# Reshaping a minibinder for ribosomal protein eS24

The target is the small ribosomal subunit protein eS24 from Methanococcus aeolicus.

Target sequence: MEIKITSDRANPLLHRREVKFIANYDGTTPSVNEIKMKITAMLNADKSLTIVDSICQEYGNTESLGYVKIYDDEKSMNLFEKKSVLEKNKIEEAETTEEDGE

Starting binder: SMAILKMYEGRLYAAIYAKDPRAVRRAGREFKRQAKRQLGEKAFEEMKFDIDAVVDEAVDKIEEEANNN

Predicted complex (target, then binder):
């Protein structure tokens, strides 16, 4: 999976960094956790403060358009993020880091 | 001055913490009005964009919480 950052701006009033990207991949669409891991490694960002807001796939393409928000702190993240987005990010993280039978 | 704009940012956040979408929208309009008075055209346009984003997202979050009740 290859990620190209298309936009990267700060919003100091929201206490966050707003990043837009294109993900190119073969086969299965990447999970939220896979995207978050790659994005945080590329940007040297804190995974726990990084929210993948949306991923939009185009038919007939092996690419997705994505939007990720990187907060300054957990208070700001919880203040502005919708419950559904927070839950989706938690569920996807748990599914990819869950250990079998241990 | 920057102190005035910081005060209006605080008023906007107070409205957000009160979970009152009408108050949030009102505080945002007041903040933009002051930003226009205090800043040059370029700086105001950047701050206007950021204020609009805060207001839109805060109201959307508040309304989502209300709909889930």
């Amino acid at each position: 999976m290859e990620i190209k950052i298309t936009s990267d701006r700060a919003n100091p009033l929201l206490h966050r960094r707003e990043v837009k990207f294109i993900a190119n991949y073969d086969g299965t669409t990447p999970s939220v956790n896979e995207i978050k891991m790659k994005i945080t490694a590329m940007l040297n960002a804190d995974k726990s403060l990084t929210i993948v807001d949306s991923i939009c796939q185009e038919y007939g393409n092996t690419e997705s358009l994505g939007y990720v928000k990187i907060y300054d702190d957990e208070k700001s993240m919880n203040l502005f993020e919708k419950k559904s987005v927070l839950e989706k990010n938690k569920i996807e993280e748990a599914e990819t880091t869950e250990e079998d039978g241990e | 001055s920057m102190a005035i704009l910081k005060m209006y940012e605080g008023r906007l956040y107070a409205a957000i913490y009160a979970k009152d979408p009408r108050a949030v929208r009102r505080a945002g309009r007041e903040f933009k009005r002051q930003a226009k008075r205090q800043l040059g055209e370029k700086a105001f346009e950047e701050m206007k964009f950021d204020i609009d984003a805060v207001v839109d997202e805060a109201v959307d979050k508040i309304e989502e919480e209300a709909n889930n009740n």

All the structures and effects described here are model predictions, and none has been checked by experiment.

## Around the target's Leu79 and Phe80

The first step changes the binder's isoleucine 16 to alanine, tyrosine 17 to leucine and lysine 61 to tyrosine. All three original residues touch the target's Leu79, and Lys61 hydrogen bonds to the target backbone at Asn78 and Glu81. The combination is predicted to be severely damaging. No reliable bound arrangement emerges, so lost packing and hydrogen bonds are only a plausible cause. The starting design remains the parent, the best so far, on which the next step builds.

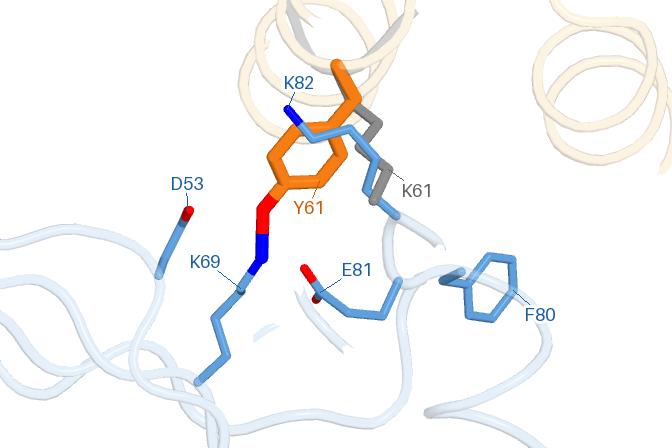
Lysine 61 to tyrosine near target Asp53, Lys69, Phe80, Glu81 and Lys82, with the old binder overlaid on the new pose (old side chain gray, new orange, target blue). The close-ups each come from a single predicted structure, whose polar contacts are dashed; the text follows the consensus of the predictions, so the two can differ.

Next come tyrosine 17 to phenylalanine and valine 54 to tyrosine. Tyr17 rests against the target's Lys75 and Leu79, and Val54 against its Leu13, Leu14 and Phe80. This variant is predicted to bind far more weakly. Its placement is again uncertain, though a rigid tyrosine ring may be too bulky for position 54.

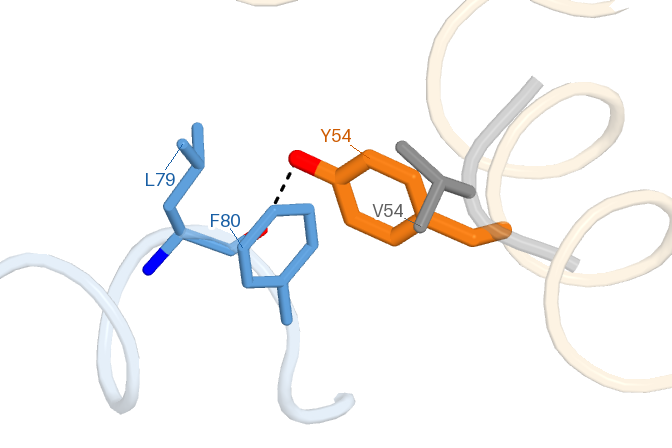
Valine 54 to tyrosine near target Leu79 and Phe80, with the old binder overlaid on the new pose.

Isoleucine 16 to tryptophan is paired with glutamate 57 to leucine. Ile16 lies against the target's Leu79 and Phe80, while Glu57 forms a salt bridge with its Arg16. The pair is predicted to be highly damaging. Without a dependable structure, crowding by tryptophan and loss of the charge pair are both possible explanations.

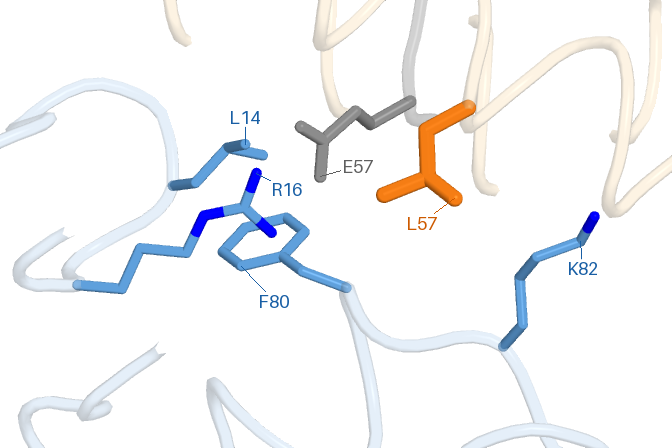
Glutamate 57 to leucine, with target Leu14, Arg16, Phe80 and Lys82.

## The target's Leu13 loop and the helices around it

In the binder's third helix, the next replacements are aspartate 50 to asparagine and valine 54 to methionine. Asp50 makes a salt bridge with the target's Arg9, and Val54 meets its hydrophobic patch of Leu13, Leu14 and Phe80. The result is predicted to bind far more tightly and becomes the parent.

Asn50 holds the target's Arg9 through a hydrogen bond, and Met54 covers the same patch as valine. The binder's Met47 now reaches target Leu13, and its Lys61 gains a hydrogen bond to the backbone of target Leu79. Long, flexible methionine may fill the space better, although this step does not separate the two replacements.

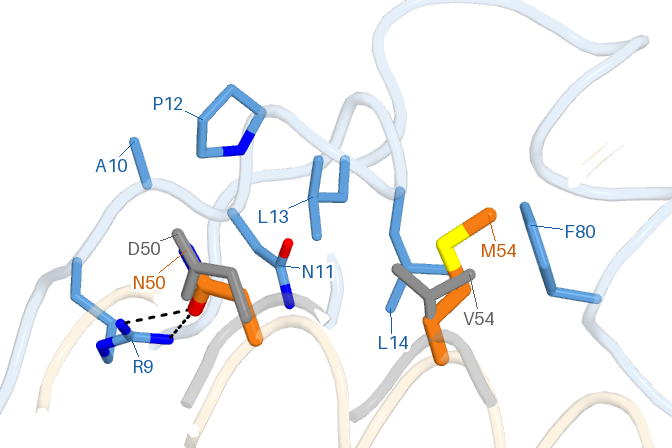
Aspartate 50 to asparagine and valine 54 to methionine, with target Arg9 through Leu14 and Phe80.

Proline 21 to lysine, glutamate 41 to lysine and phenylalanine 44 to tyrosine all alter binder residues with no lasting target contact. Together they are predicted to be slightly advantageous, and they carry forward. The new side chains also stay off the target. The binder's Glu64 gains a hydrogen bond to the backbone of target Ser84, but its link to these replacements is unclear.

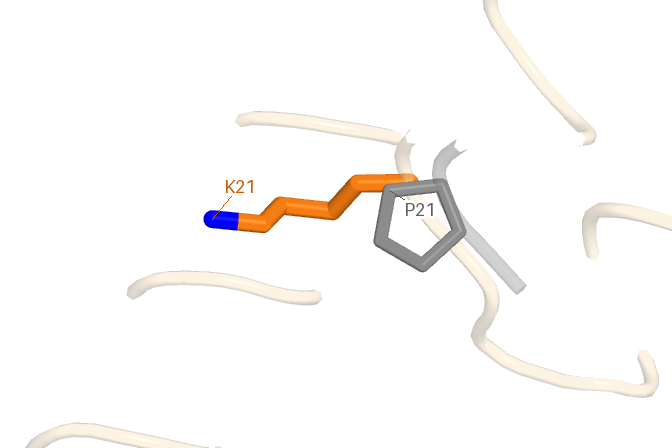
Proline 21 to lysine, with no target residue close enough to draw.

The following step combines asparagine 50 to aspartate, methionine 54 to alanine and glutamate 57 to aspartate. The old residues engage the target's Arg9, hydrophobic patch and Arg16, respectively. The set is predicted to be tolerated, with essentially no change, and the parent stays.

Ala54 reaches only the target's Leu14, but both aspartates form salt bridges, and Asp50 hydrogen bonds to target Asn11. These polar contacts may offset the lost packing, so methionine does not appear indispensable.

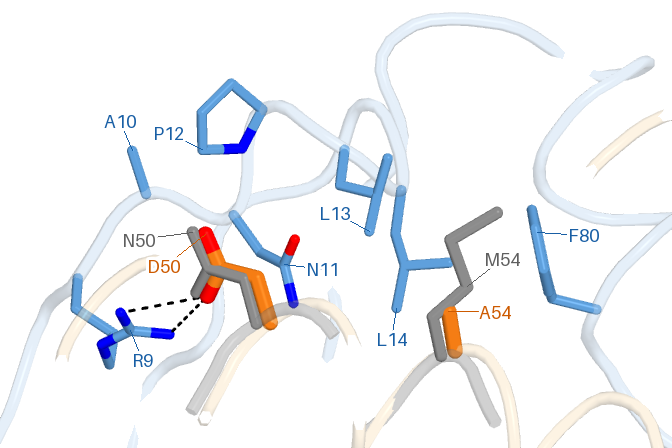
Asparagine 50 to aspartate and methionine 54 to alanine, beside target Arg9 through Leu14 and Phe80.

Asparagine 50 to aspartate is then tried with lysine 42 to glutamate and lysine 48 to glutamate. Asn50 touches the target's Arg9, Asn11 and Leu13, while neither lysine has a regular partner there. The design is predicted to bind more weakly. Asp50 pairs with target Arg9 without hydrogen bonding to Asn11, and the binder's Met47 leaves target Leu13. Extra negative charge may unsettle this already acidic helix.

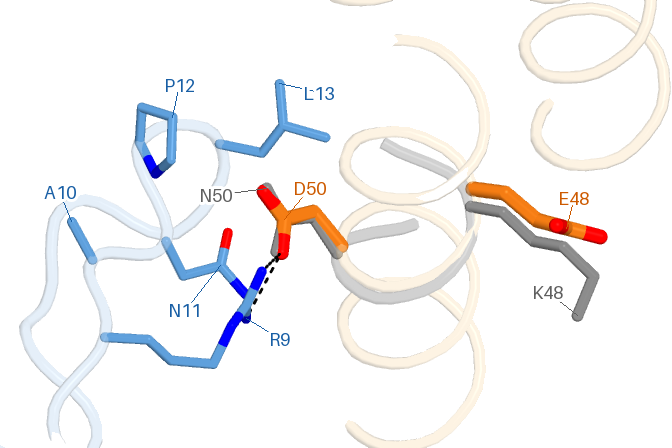
Asparagine 50 to aspartate and lysine 48 to glutamate, with target Arg9 through Leu13.

In the binder's first two helices, tyrosine 17 to methionine and phenylalanine 31 to lysine replace rings that touch the target's Leu79 and Leu13, respectively. This step is predicted to be damaging. Both new residues keep those partners, but the binder's Tyr13 and Lys61 no longer rest against target Leu79. A charge beside a leucine, or looser packing nearby, could be responsible.

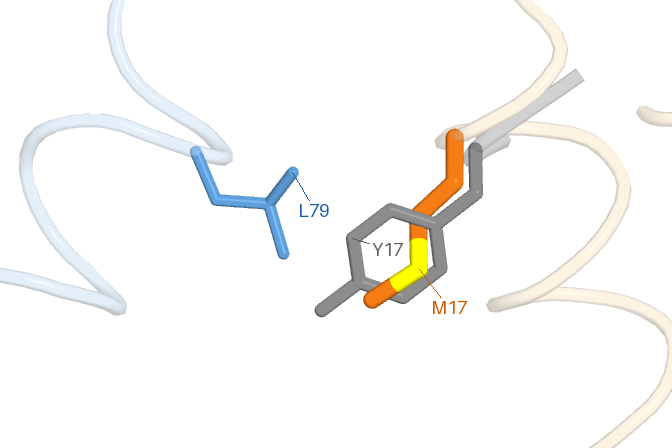
Tyrosine 17 to methionine, beside target Leu79.

Another step joins lysine 42 to glutamate, asparagine 50 to aspartate and methionine 54 to valine. Lys42 is off the interface, Asn50 bonds to the target's Arg9, and Met54 covers its hydrophobic patch. Binding is predicted to be far weaker.

Asp50 makes its salt bridge and Val54 still spans the patch, but the binder's Lys61 loses its hydrogen bond to target Asn78. The loss exceeds that of the earlier variant with Glu42 and Asp50, suggesting that valine fits less well than methionine, though the two designs also differ at position 48. Since alanine can be tolerated, valine's branched shape may matter more than its size.

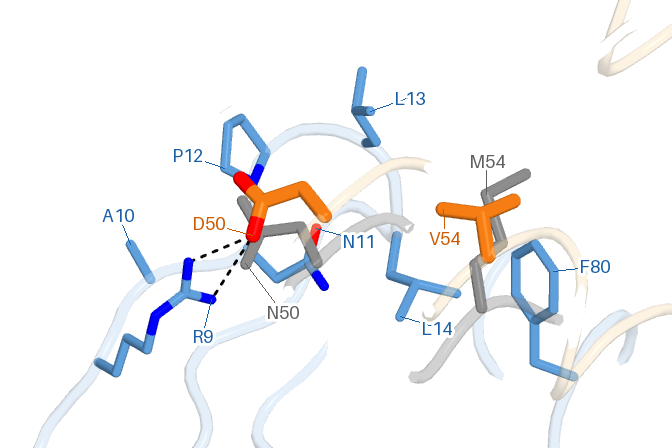
Asparagine 50 to aspartate and methionine 54 to valine, with target Arg9 through Leu14 and Phe80.

Asparagine 50 to methionine comes next, alongside lysine 42 to glutamate and aspartate 60 to glutamate. Asn50 bonds to the target's Arg9, Asp60 only grazes its Lys82, and Lys42 has no stable partner. The trio is predicted to be damaging. Met50 lies along the target's Asn11, Pro12 and Leu13 without the hydrogen bond, and the binder's Ile51 and Met54 lose touch with that leucine. The longer side chain may disturb its neighbors' fit.

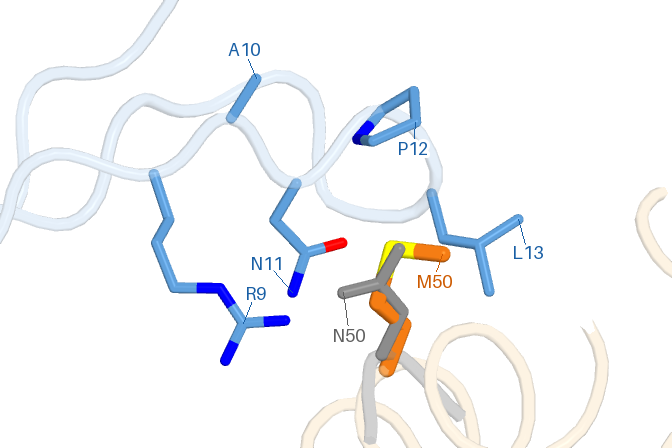
Asparagine 50 to methionine, beside target Arg9 through Leu13.

## The hydrophobic patch and its rim

The next step makes three replacements: isoleucine 16 to valine, valine 59 to isoleucine and asparagine 67 to arginine. Of the old residues, only Ile16 consistently meets the target, at Phe80. The variant is predicted to bind more tightly and takes over as parent. Val16 touches target Leu79 instead, while Ile59 and Arg67 remain off the interface. A better fit at position 16 or a steadier third helix might contribute, but the contacts do not settle it.

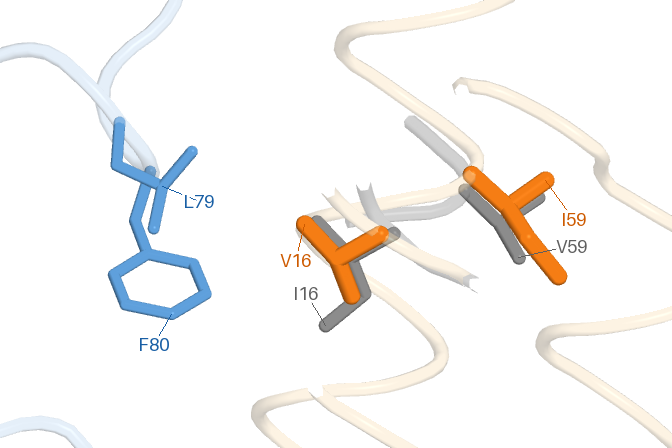
Isoleucine 16 to valine and valine 59 to isoleucine, with target Leu79 and Phe80.

Asparagine 50 to aspartate now accompanies arginine 67 to asparagine. In this parent, Asn50 hydrogen bonds to the target's Arg9 and Asn11, and Arg67 has no persistent target contact. These replacements are predicted to be damaging. Asp50 forms a salt bridge with target Arg9 but lacks the bond to Asn11, hinting that hydrogen bonding to this loop matters more than charge pairing. Position 67 may share the cost.

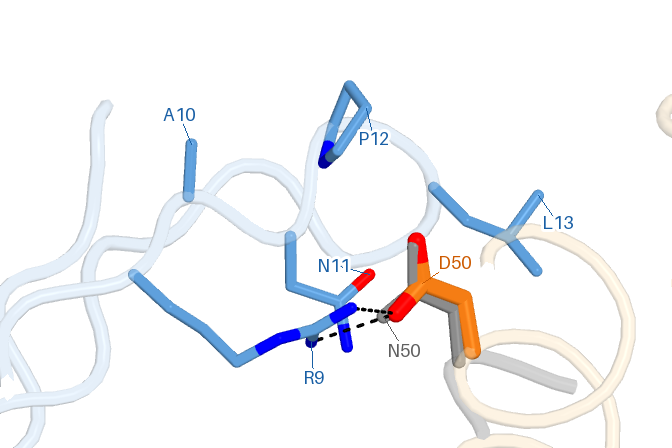
Asparagine 50 to aspartate, with target Arg9 through Leu13.

Valine 16 to isoleucine, lysine 48 to alanine and methionine 54 to alanine follow. Val16 touches the target's Leu79, Met54 spans its hydrophobic patch, and Lys48 lies outside the interface. Weaker binding is predicted. Ile16 shifts to target Phe80, and Ala54 retains only target Leu14. Reduced coverage is a likely cost, here without new polar contacts to compensate.

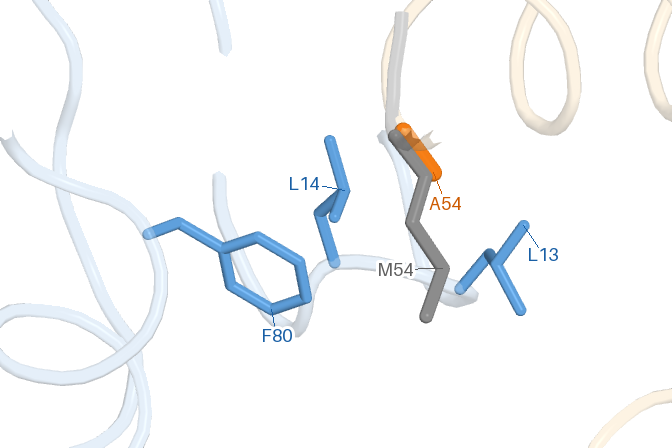
Methionine 54 to alanine, with target Leu13, Leu14 and Phe80.

Valine 16 to isoleucine is also tried with phenylalanine 31 to leucine and glutamate 57 to aspartate. The outgoing residues contact the target's Leu79, Leu13 and Arg16, respectively. This design is predicted to bind more weakly. Ile16 touches target Leu79 and Phe80, and Asp57 keeps the salt bridge, but Leu31 falls short of the target. Losing the ring's reach may explain part of the decline.

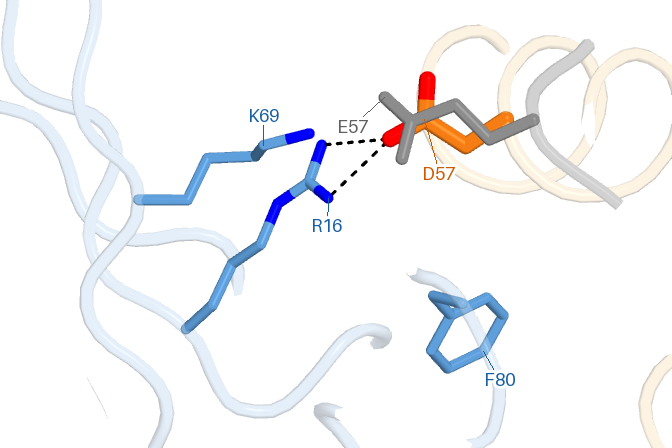
Glutamate 57 to aspartate, with target Arg16, Lys69 and Phe80.

Tyrosine 13 to isoleucine, tyrosine 17 to isoleucine and phenylalanine 49 to glutamine each replace an aromatic residue. Tyr13 hydrogen bonds to the target's Leu13 backbone and leans on its Leu79 and Phe80. Tyr17 touches target Leu79, and Phe49 target Arg9. The set is predicted to be tolerated, about level with the parent, and is not kept.

Ile13 has no sustained target contact, Ile17 just brushes target Leu79, and Gln49 stays against target Arg9. New hydrogen bonds may compensate, from the binder's Glu46 backbone to target Arg9 and from its Glu64 to the backbone of target Ser84.

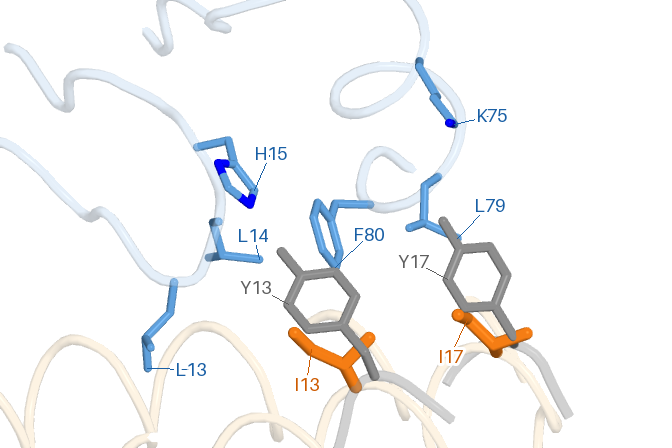
Tyrosine 13 to isoleucine and tyrosine 17 to isoleucine, with target Leu13, Leu14, His15, Lys75, Leu79 and Phe80.

## The whole interface

The best design is the standing parent, predicted to bind far more tightly than the start, with a confidently modelled interface. Its new residues are Val16, Lys21, Lys41, Tyr44, Asn50, Met54, Ile59 and Arg67.

Final binder: SMAILKMYEGRLYAAVYAKDKRAVRRAGREFKRQAKRQLGKKAYEEMKFNIDAMVDEAIDKIEEEARNN

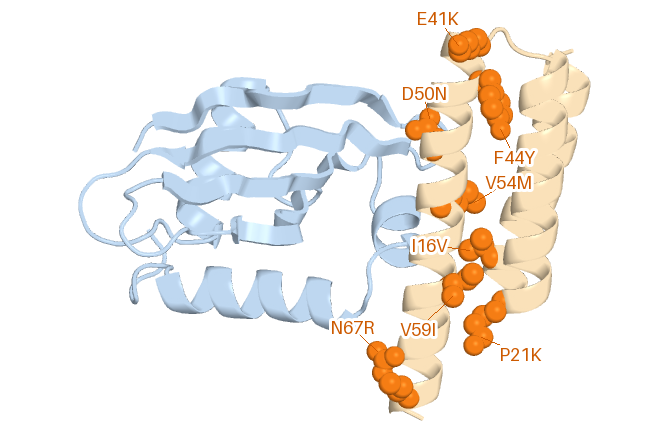
The final complex, with the target pale blue, the binder pale orange and side chains that differ from the start as orange spheres.

The predictions favor a binder that covers the target's Leu13, Leu14, Leu79 and Phe80 with nonpolar side chains. That means flexible methionine at binder position 54, supported by Phe31, Ile51 and a modest side chain such as valine at 16. The binder's Tyr13 and Tyr17 add coverage but appear replaceable in at least one combination.

Around this core, the favored binder has neutral, hydrogen-bonding asparagine at 50 for the target's Arg9 and Asn11, an acid at 57 for its Arg16, and lysine at 61 for its backbone at Asn78, Leu79 and Glu81. The binder's Asp60 and Glu64 complete the rim beside target Lys82.

Because replacements come in groups, the warnings are tentative. The predictions lean against large rings at binder positions 16, 54 and 61, valine at 54, lysine or leucine at 31, methionine at 50, and added negative charge early in the third helix, even when it brings a salt bridge.